User: The target is the beta-ketoacyl-[acyl-carrier-protein] synthase III N-terminal domain-containing protein from Actinomycetes.

Target sequence: MLAESLYLCGIAYAVGDPVPLAQIEGGDPEQVQVFTKLGLHHYRKSPLSLPELCSRAAGETMRTSGVAPADVGAVLFAPTVNSIHALDLDYPEVAQILGDHGLADAKFYGVTFSKCANLSAALELGSSLLRGGACSNVLIIVGDKCARDRDRFMDSAESILSDGALSFVLSRTAGDYALKHLATSSDLSHLTRTFGVLQFVDNSVKNLGRLWRAIPPELPREKMEKVFCGNYNTLIQRGIMRELGVGKEAFYLDNLPRLGHVFSCDVLINLTDYAAANPVTSGAAFTCLMVGYFRWGCFVLQKC

Starting minibinder: SDFLIVARAEPGKDGRPRYSIYIYDAEDKDLFSLTFSNEEGLRAIFEDAREIFPDNPRVDRVRRRLPED

The predicted pose of the binder on its target:
Amino acid sequence: MLAESLYLCGIAYAVGDPVPLAQIEGGDPEQVQVFTKLGLHHYRKSPLSLPELCSRAAGETMRTSGVAPADVGAVLFAPTVNSIHALDLDYPEVAQILGDHGLADAKFYGVTFSKCANLSAALELGSSLLRGGACSNVLIIVGDKCARDRDRFMDSAESILSDGALSFVLSRTAGDYALKHLATSSDLSHLTRTFGVLQFVDNSVKNLGRLWRAIPPELPREKMEKVFCGNYNTLIQRGIMRELGVGKEAFYLDNLPRLGHVFSCDVLINLTDYAAANPVTSGAAFTCLMVGYFRWGCFVLQKC
Amino acid sequence: SDFLIVARAEPGKDGRPRYSIYIYDAEDKDLFSLTFSNEEGLRAIFEDAREIFPDNPRVDRVRRRLPED
Repeated sequence: MLAESLYLCGIAYAVGDPVPLAQIEGGDPEQVQVFTKLGLHHYRKSPLSLPELCSRAAGETMRTSGVAPADVGAVLFAPTVNSIHALDLDYPEVAQILGDHGLADAKFYGVTFSKCANLSAALELGSSLLRGGACSNVLIIVGDKCARDRDRFMDSAESILSDGALSFVLSRTAGDYALKHLATSSDLSHLTRTFGVLQFVDNSVKNLGRLWRAIPPELPREKMEKVFCGNYNTLIQRGIMRELGVGKEAFYLDNLPRLGHVFSCDVLINLTDYAAANPVTSGAAFTCLMVGYFRWGCFVLQKC
Repeated sequence: SDFLIVARAEPGKDGRPRYSIYIYDAEDKDLFSLTFSNEEGLRAIFEDAREIFPDNPRVDRVRRRLPED
């Protein structure tokens, strides 16, 4: 596949207000202390609805992408839940978001079913629309929020969930980062009443390891400037990265204490914040690892 | 408060061993756990956990009688 690169333009995000983890309602003080030692200090809680968070991210994307709204042929909404109705993101809210940003004529799609790996599913589908010639630009919007603080605690203590949204344009023509590689996997073979989330790290290592080793040799894994993963606690990130052979200097942990886990948004929030704080030269390459319970993704971005 | 970190080998659902790390509070409440399919992965993570949590008598001690024994 020598063909044309695809590009990410105008990556933008909106997250909730920082709340110290020690103040979380219904939190067990001993568990909070464990999370704190594992690097989780704040979570993000927004008074905005999910559509409002999505609209803020999309608005900033459209202002900064260099892509005119009339040139966006499709908009993909990719929350982590299986139903967009569960997020109060129905036709009136979609119409408002599209109308506010000059996108009323774009086709719109929902992408679900991949949990916190749903960004990689949206990239996969958006790439297919672009390569198939259906349009030249796709707006991708990911976003999620918790209804209650009790819902922020993950079953295996992987992290603390935070409210936020992220968007960007995926383009055939130009952008800030070239999408050099994208691969996904699915594995429902472990689904049983007792399997659930019990082997989160092992399943992630197995599936991400396969995807990581499949990165083409012309994109040398040892030269990745950063390898981004979800904002899981430090033990989980060390476990995954050790299996991949990623040195600690390529980890990005800076957002773990200040953001917690913003669902499917983490890897591109982390890239954006890394790039804002560090000189990133043309040609620098980054790997993004996406983890759901039964879906995984791996993509490589190169700074243009 | 003190934490107890425990590493164990257990029979898995598929008949293969499972290796788990647990972190308990002073009253043996399960605060955190991870499960692995191989002992080397567990051993490496246990050493990471010892770096993260302060050394104290409960960190170095294996509790008797865990439900998964």

Advisor: None of these binders has been made or assayed, so structures and binding effects alike are predictions.

User: Is binding better after F36L, or not?

Advisor: Better, the prediction says. On the binder's third strand, the smaller Leu36 keeps phenylalanine's contact with target Val201. Among other shifts, binder Asn38 gains a hydrogen bond to target Glu243 and binder Phe32 reaches target Ile236, so leucine may let the strand settle more snugly. F36L carries forward.

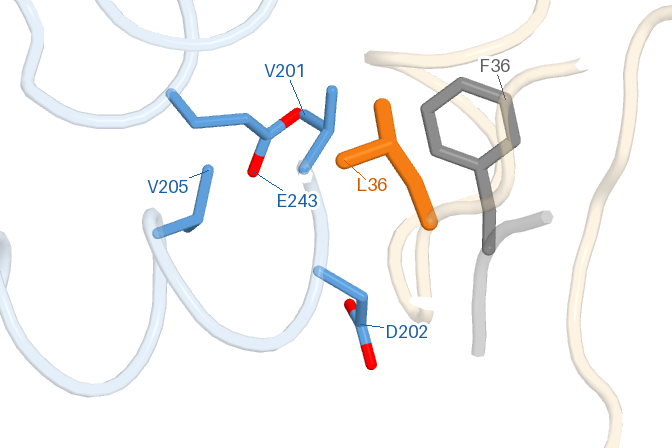
F36L, with the old side chain gray, the new one orange, and target Val201, Asp202, Val205 and Glu243 blue. Here and below, any dashes link polar atoms that lie close in one sampled model; the text follows the consensus of the predictions, so the two can differ.

User: Would you estimate that adding S37H+N38Y+D48E strengthens, weakens or preserves binding?

Advisor: Weakens it greatly, by this estimate. Binder Ser37 and Asn38 hydrogen-bond to target Asp202 and Glu243, while binder Asp48 forms salt bridges with target Arg238 and Arg242. Larger replacements may spoil these pairings, but the candidate has no reliable bound structure to check.

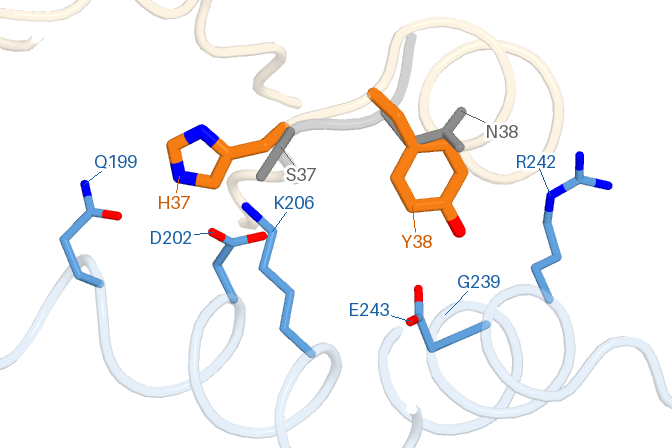
S37H and N38Y near target Asp202, Lys206 and Glu243.

User: True or false: L31H+S37T+A49I makes the best design so far a weaker binder.

Advisor: True, it is predicted to weaken. Binder Leu31 lies against target Glu30 and Val34, binder Ser37 bonds to target Asp202, and binder Ala49 meets target Leu235. Where their replacements sit is uncertain, and no single mutation can be blamed.

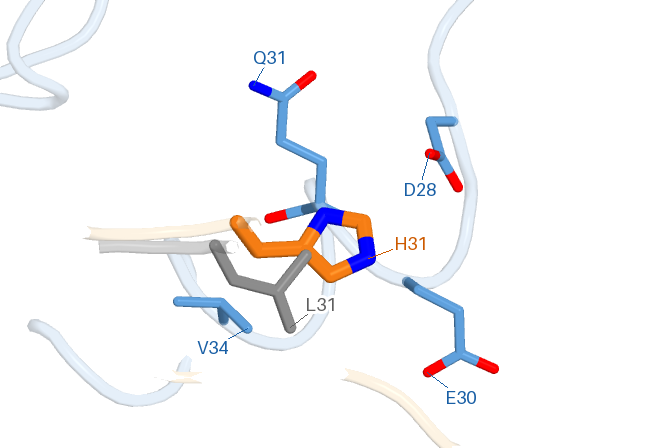
L31H beside target Asp28, Glu30, Gln31 and Val34.

User: Is binding better after F3I+R18E+A49V?

Advisor: No, it is predicted to be worse. Binder Phe3 touches target Gln33 and Val34, and binder Arg18 pairs with target Asp202. Glutamate could repel that aspartate, or valine could crowd target Leu235, but no dependable model settles it.

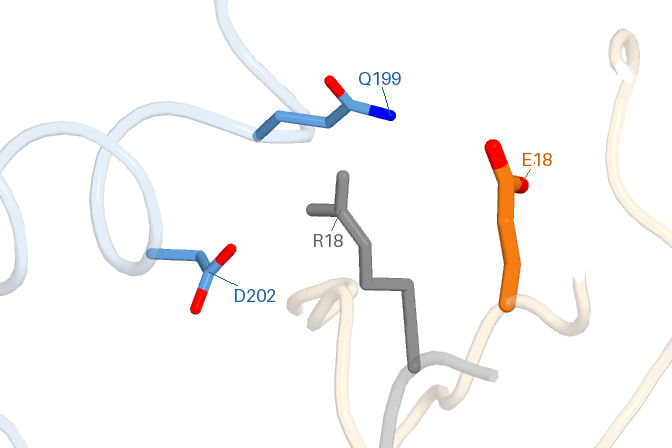
R18E with target Gln199 and Asp202.

User: What is your estimate for F3Y alone: stronger, weaker or unchanged?

Advisor: Weaker, by this estimate. The binder's loop residue keeps its contact with target Val34 and gains a hydrogen bond to target Gln33. However, binder Phe32 and Leu34 both lose target Ile236, and Leu34 also loses target Leu235, which may outweigh the new bond.

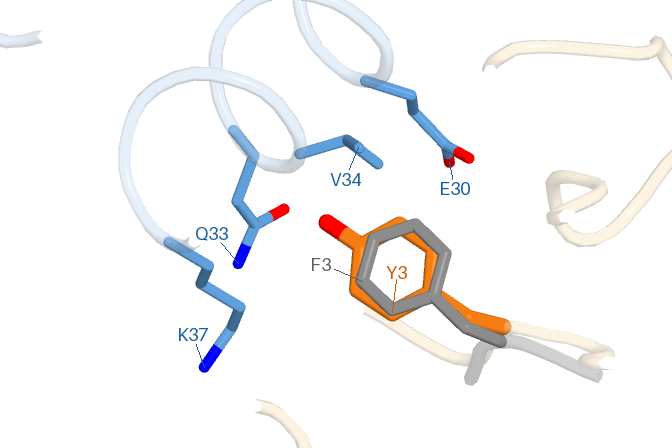
F3Y alongside target Gln33, Val34 and Lys37.

User: True or false: S33A weakens binding.

Advisor: True, as modelled. Binder Ser33, on the third strand, only grazes target Ser156 and Leu198, and alanine grazes just the latter. Neighbouring binder Leu34 loses target Leu235 and Ile236, suggesting that serine helps position the strand.

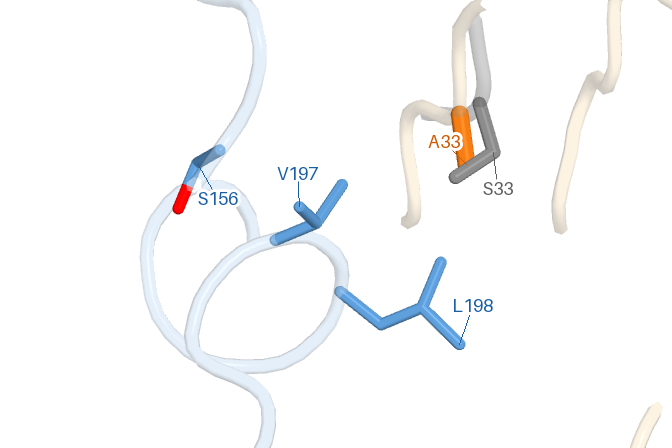
S33A near target Ser156, Val197 and Leu198.

User: Does I23V improve binding, or not?

Advisor: It does not; predicted binding is worse. Binder Ile23, on the second strand, has no consistent target contact, and valine merely brushes target Val34. Binder Phe32 and Leu34 lose target Ile236, so the effect may be indirect.

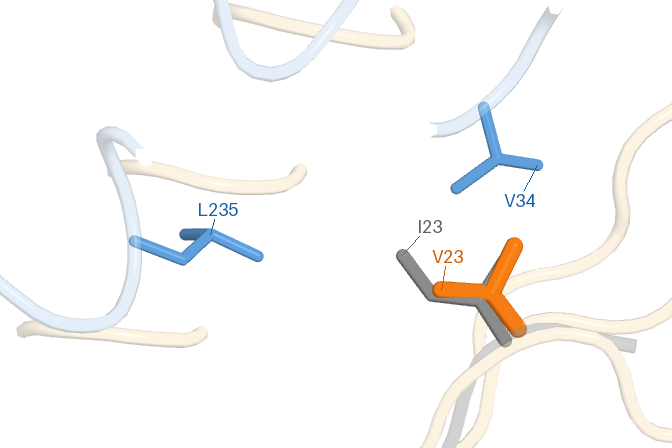
I23V with target Val34 and Leu235.

User: Do you expect F53W to strengthen, weaken or preserve binding?

Advisor: I expect it to weaken binding. Binder Phe53, in a loop, rests against target Lys37 and Leu38, and tryptophan adds target Val34. But binder Phe32 loses target Leu38 and Ile236, as though the larger ring displaces it.

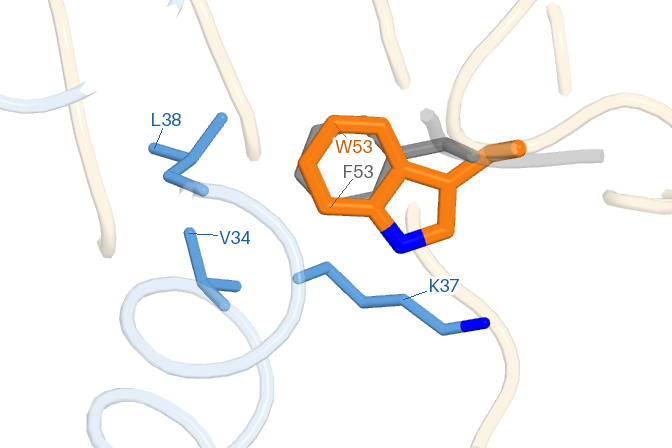
F53W beside target Val34, Lys37 and Leu38.

User: True or false: K29A gives a weaker binder.

Advisor: True, according to the prediction. Alanine cannot make the salt bridge between binder loop residue Lys29 and target Asp28. That is a plausible cause, though this candidate's placement is unresolved.

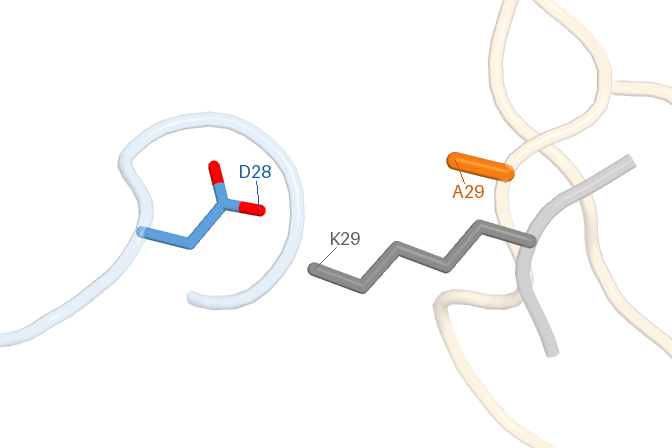
K29A with target Asp28.

User: Is binding better after F32S, or not?

Advisor: No, it is predicted to be far worse. Binder Phe32 reaches from the third strand to target Leu38, Ala157, Asn233, Leu235 and Ile236. No trustworthy complex emerges with serine, which is probably too small and polar for this largely hydrophobic pocket.

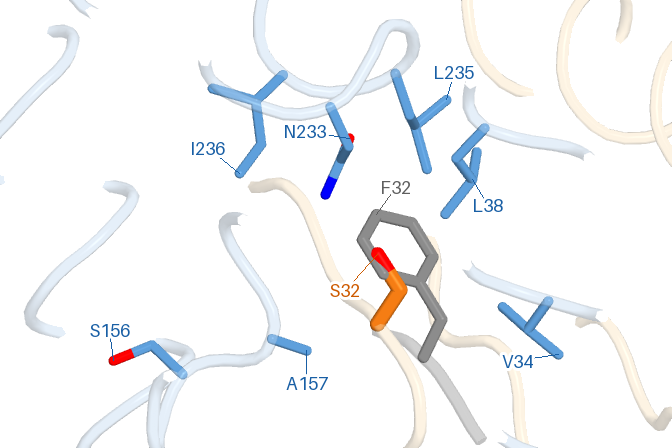
F32S among target Leu38, Ala157, Asn233, Leu235 and Ile236.

User: What is your best estimate for F3Y+R18L+L34M?

Advisor: Stronger binding, by this estimate. Binder Tyr3 adds a hydrogen bond to target Gln33 and contact with target Lys37. Binder Leu18 gives up arginine's links to target Gln199 and Asp202, while flexible Met34 keeps leucine's contacts with target Val201, Leu235 and Ile236. F3Y alone fares worse, so its partners evidently matter, but neither is isolated. All three join F36L in the best design so far.

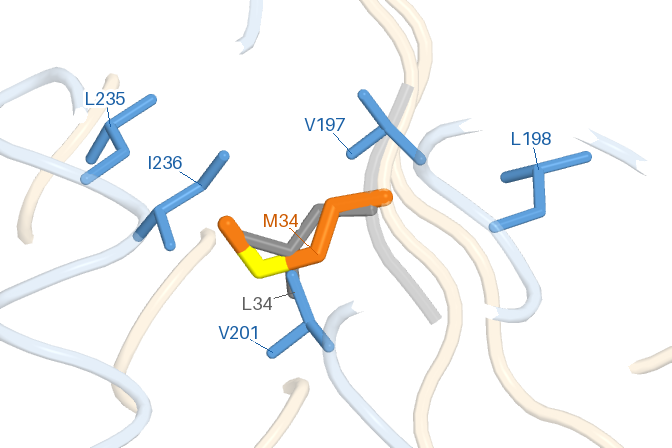
L34M amid target Val201, Leu235 and Ile236.

User: True or false: adding L31R weakens binding.

Advisor: False, predicted binding strengthens. On the binder's third strand, Arg31 still lies along target Glu30, Gln31 and Val34, and it takes over the salt bridge to target Asp28 from binder Lys29. Its long stem and positive tip seem suited to this acidic patch. Binder Ser33 also gains a backbone hydrogen bond to target Ser156. L31R is kept.

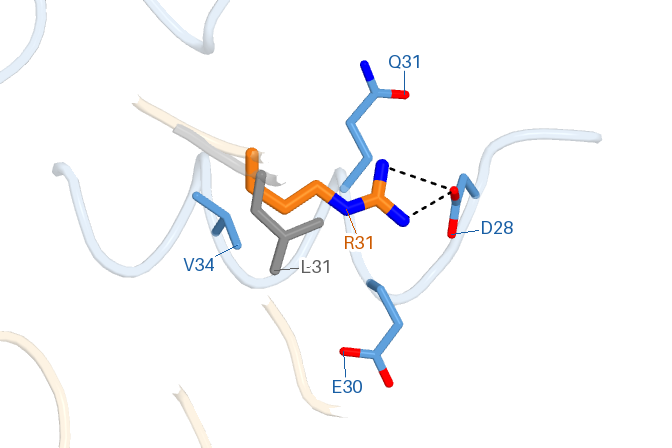
L31R beside target Asp28, Glu30, Gln31 and Val34.

User: Is binding better after R31K+F53Y?

Advisor: No, it is computed to be much worse, and the bound arrangement is unclear. Lysine may not reproduce arginine's pairing with target Asp28, or tyrosine's hydroxyl may sit poorly near target Val34 and Leu38. The two effects cannot be separated.

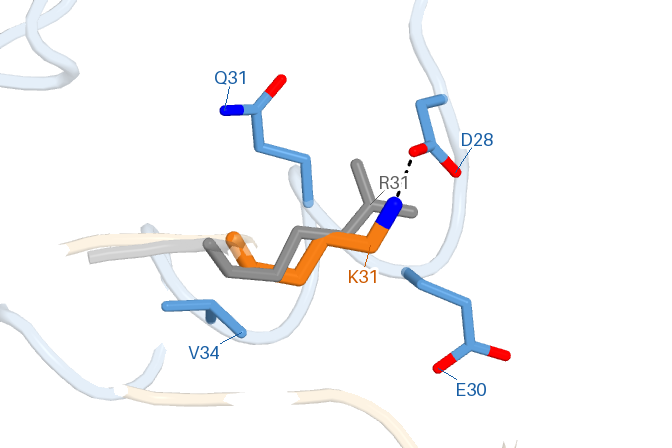
R31K near target Asp28, Glu30, Gln31 and Val34.

User: Would D30E+T35G strengthen, weaken or preserve binding?

Advisor: Strengthen it, by this estimate. Binder loop position 30 makes no lasting target contact either way. Binder Gly35 loses threonine's side-chain hydrogen bond to target Leu198 but keeps the backbone bonds to target Leu198 and Asp202. Binder Leu18 now touches both, perhaps because glycine makes room. Neither mutation is isolated, and both carry forward.

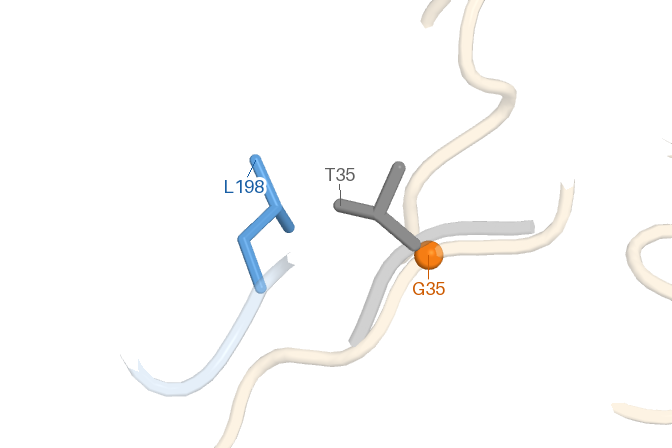
T35G with target Leu198.

User: True or false: G41D weakens the best design so far.

Advisor: True, its predicted binding falls. Gly41, in the binder's first helix, only skims target Glu243, whereas aspartate forms a salt bridge with target Arg242. But binder Leu18 and Gly35 lose target Asp202, and binder Leu36 loses target Glu243, so the new pairing may unseat the strands.

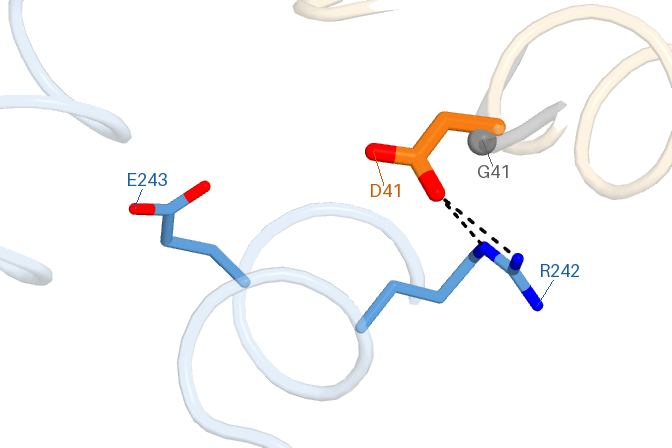
G41D beside target Arg242 and Glu243.

User: Is binding better after D55E, or not?

Advisor: Not better; it is predicted to be about the same. Neither acid at this binder loop position consistently engages the target, and Asp55 stays.

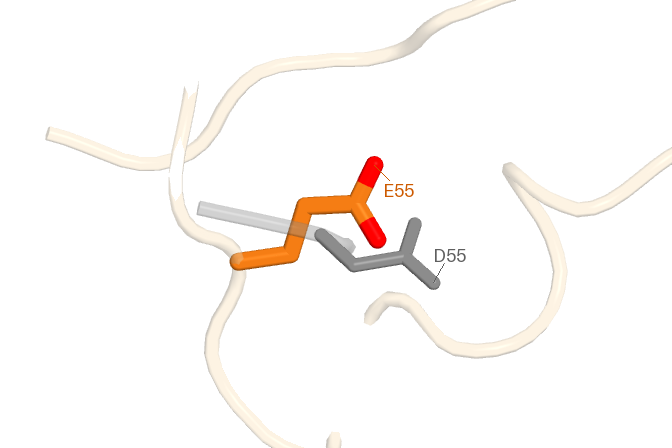
D55E, with no target residue close enough to draw.

User: Which design is best overall?

Advisor: The one with F3Y+R18L+D30E+L31R+L34M+T35G+F36L. It is predicted to bind far better than the start, and its interface is modelled with confidence.

Final sequence: SDYLIVARAEPGKDGRPLYSIYIYDAEDKERFSMGLSNEEGLRAIFEDAREIFPDNPRVDRVRRRLPED

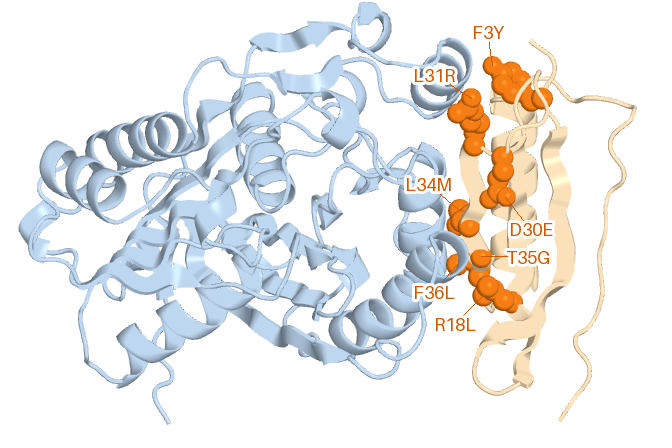
The final complex, with the target pale blue, the binder pale orange and side chains that differ from the start as orange spheres.

User: What does this target want from a binder?

Advisor: The predictions favor an interface built on the binder's third strand. That means aromatic Phe32 against target Leu38, Leu235 and Ile236, hydrophobic Met34 against target Val201, and Gly35 bonding through its backbone to target Leu198 and Asp202. Binder position 33 does better with serine than alanine, and 36 with leucine than phenylalanine.

Around that strand, they favor binder Arg31 facing target Asp28 and binder Phe53 on target Val34, Lys37 and Leu38. They also support keeping the binder's short polar Ser37 and Asn38 by target Asp202 and Glu243, and its acidic Asp48 by target Arg238 and Arg242, though these three are only changed together.

They argue against a small polar residue at binder position 32, a bigger ring at 53, or trimming binder Ile23. Be wary, too, of a new hydrogen bond or salt bridge that comes at the cost of the third strand's contacts.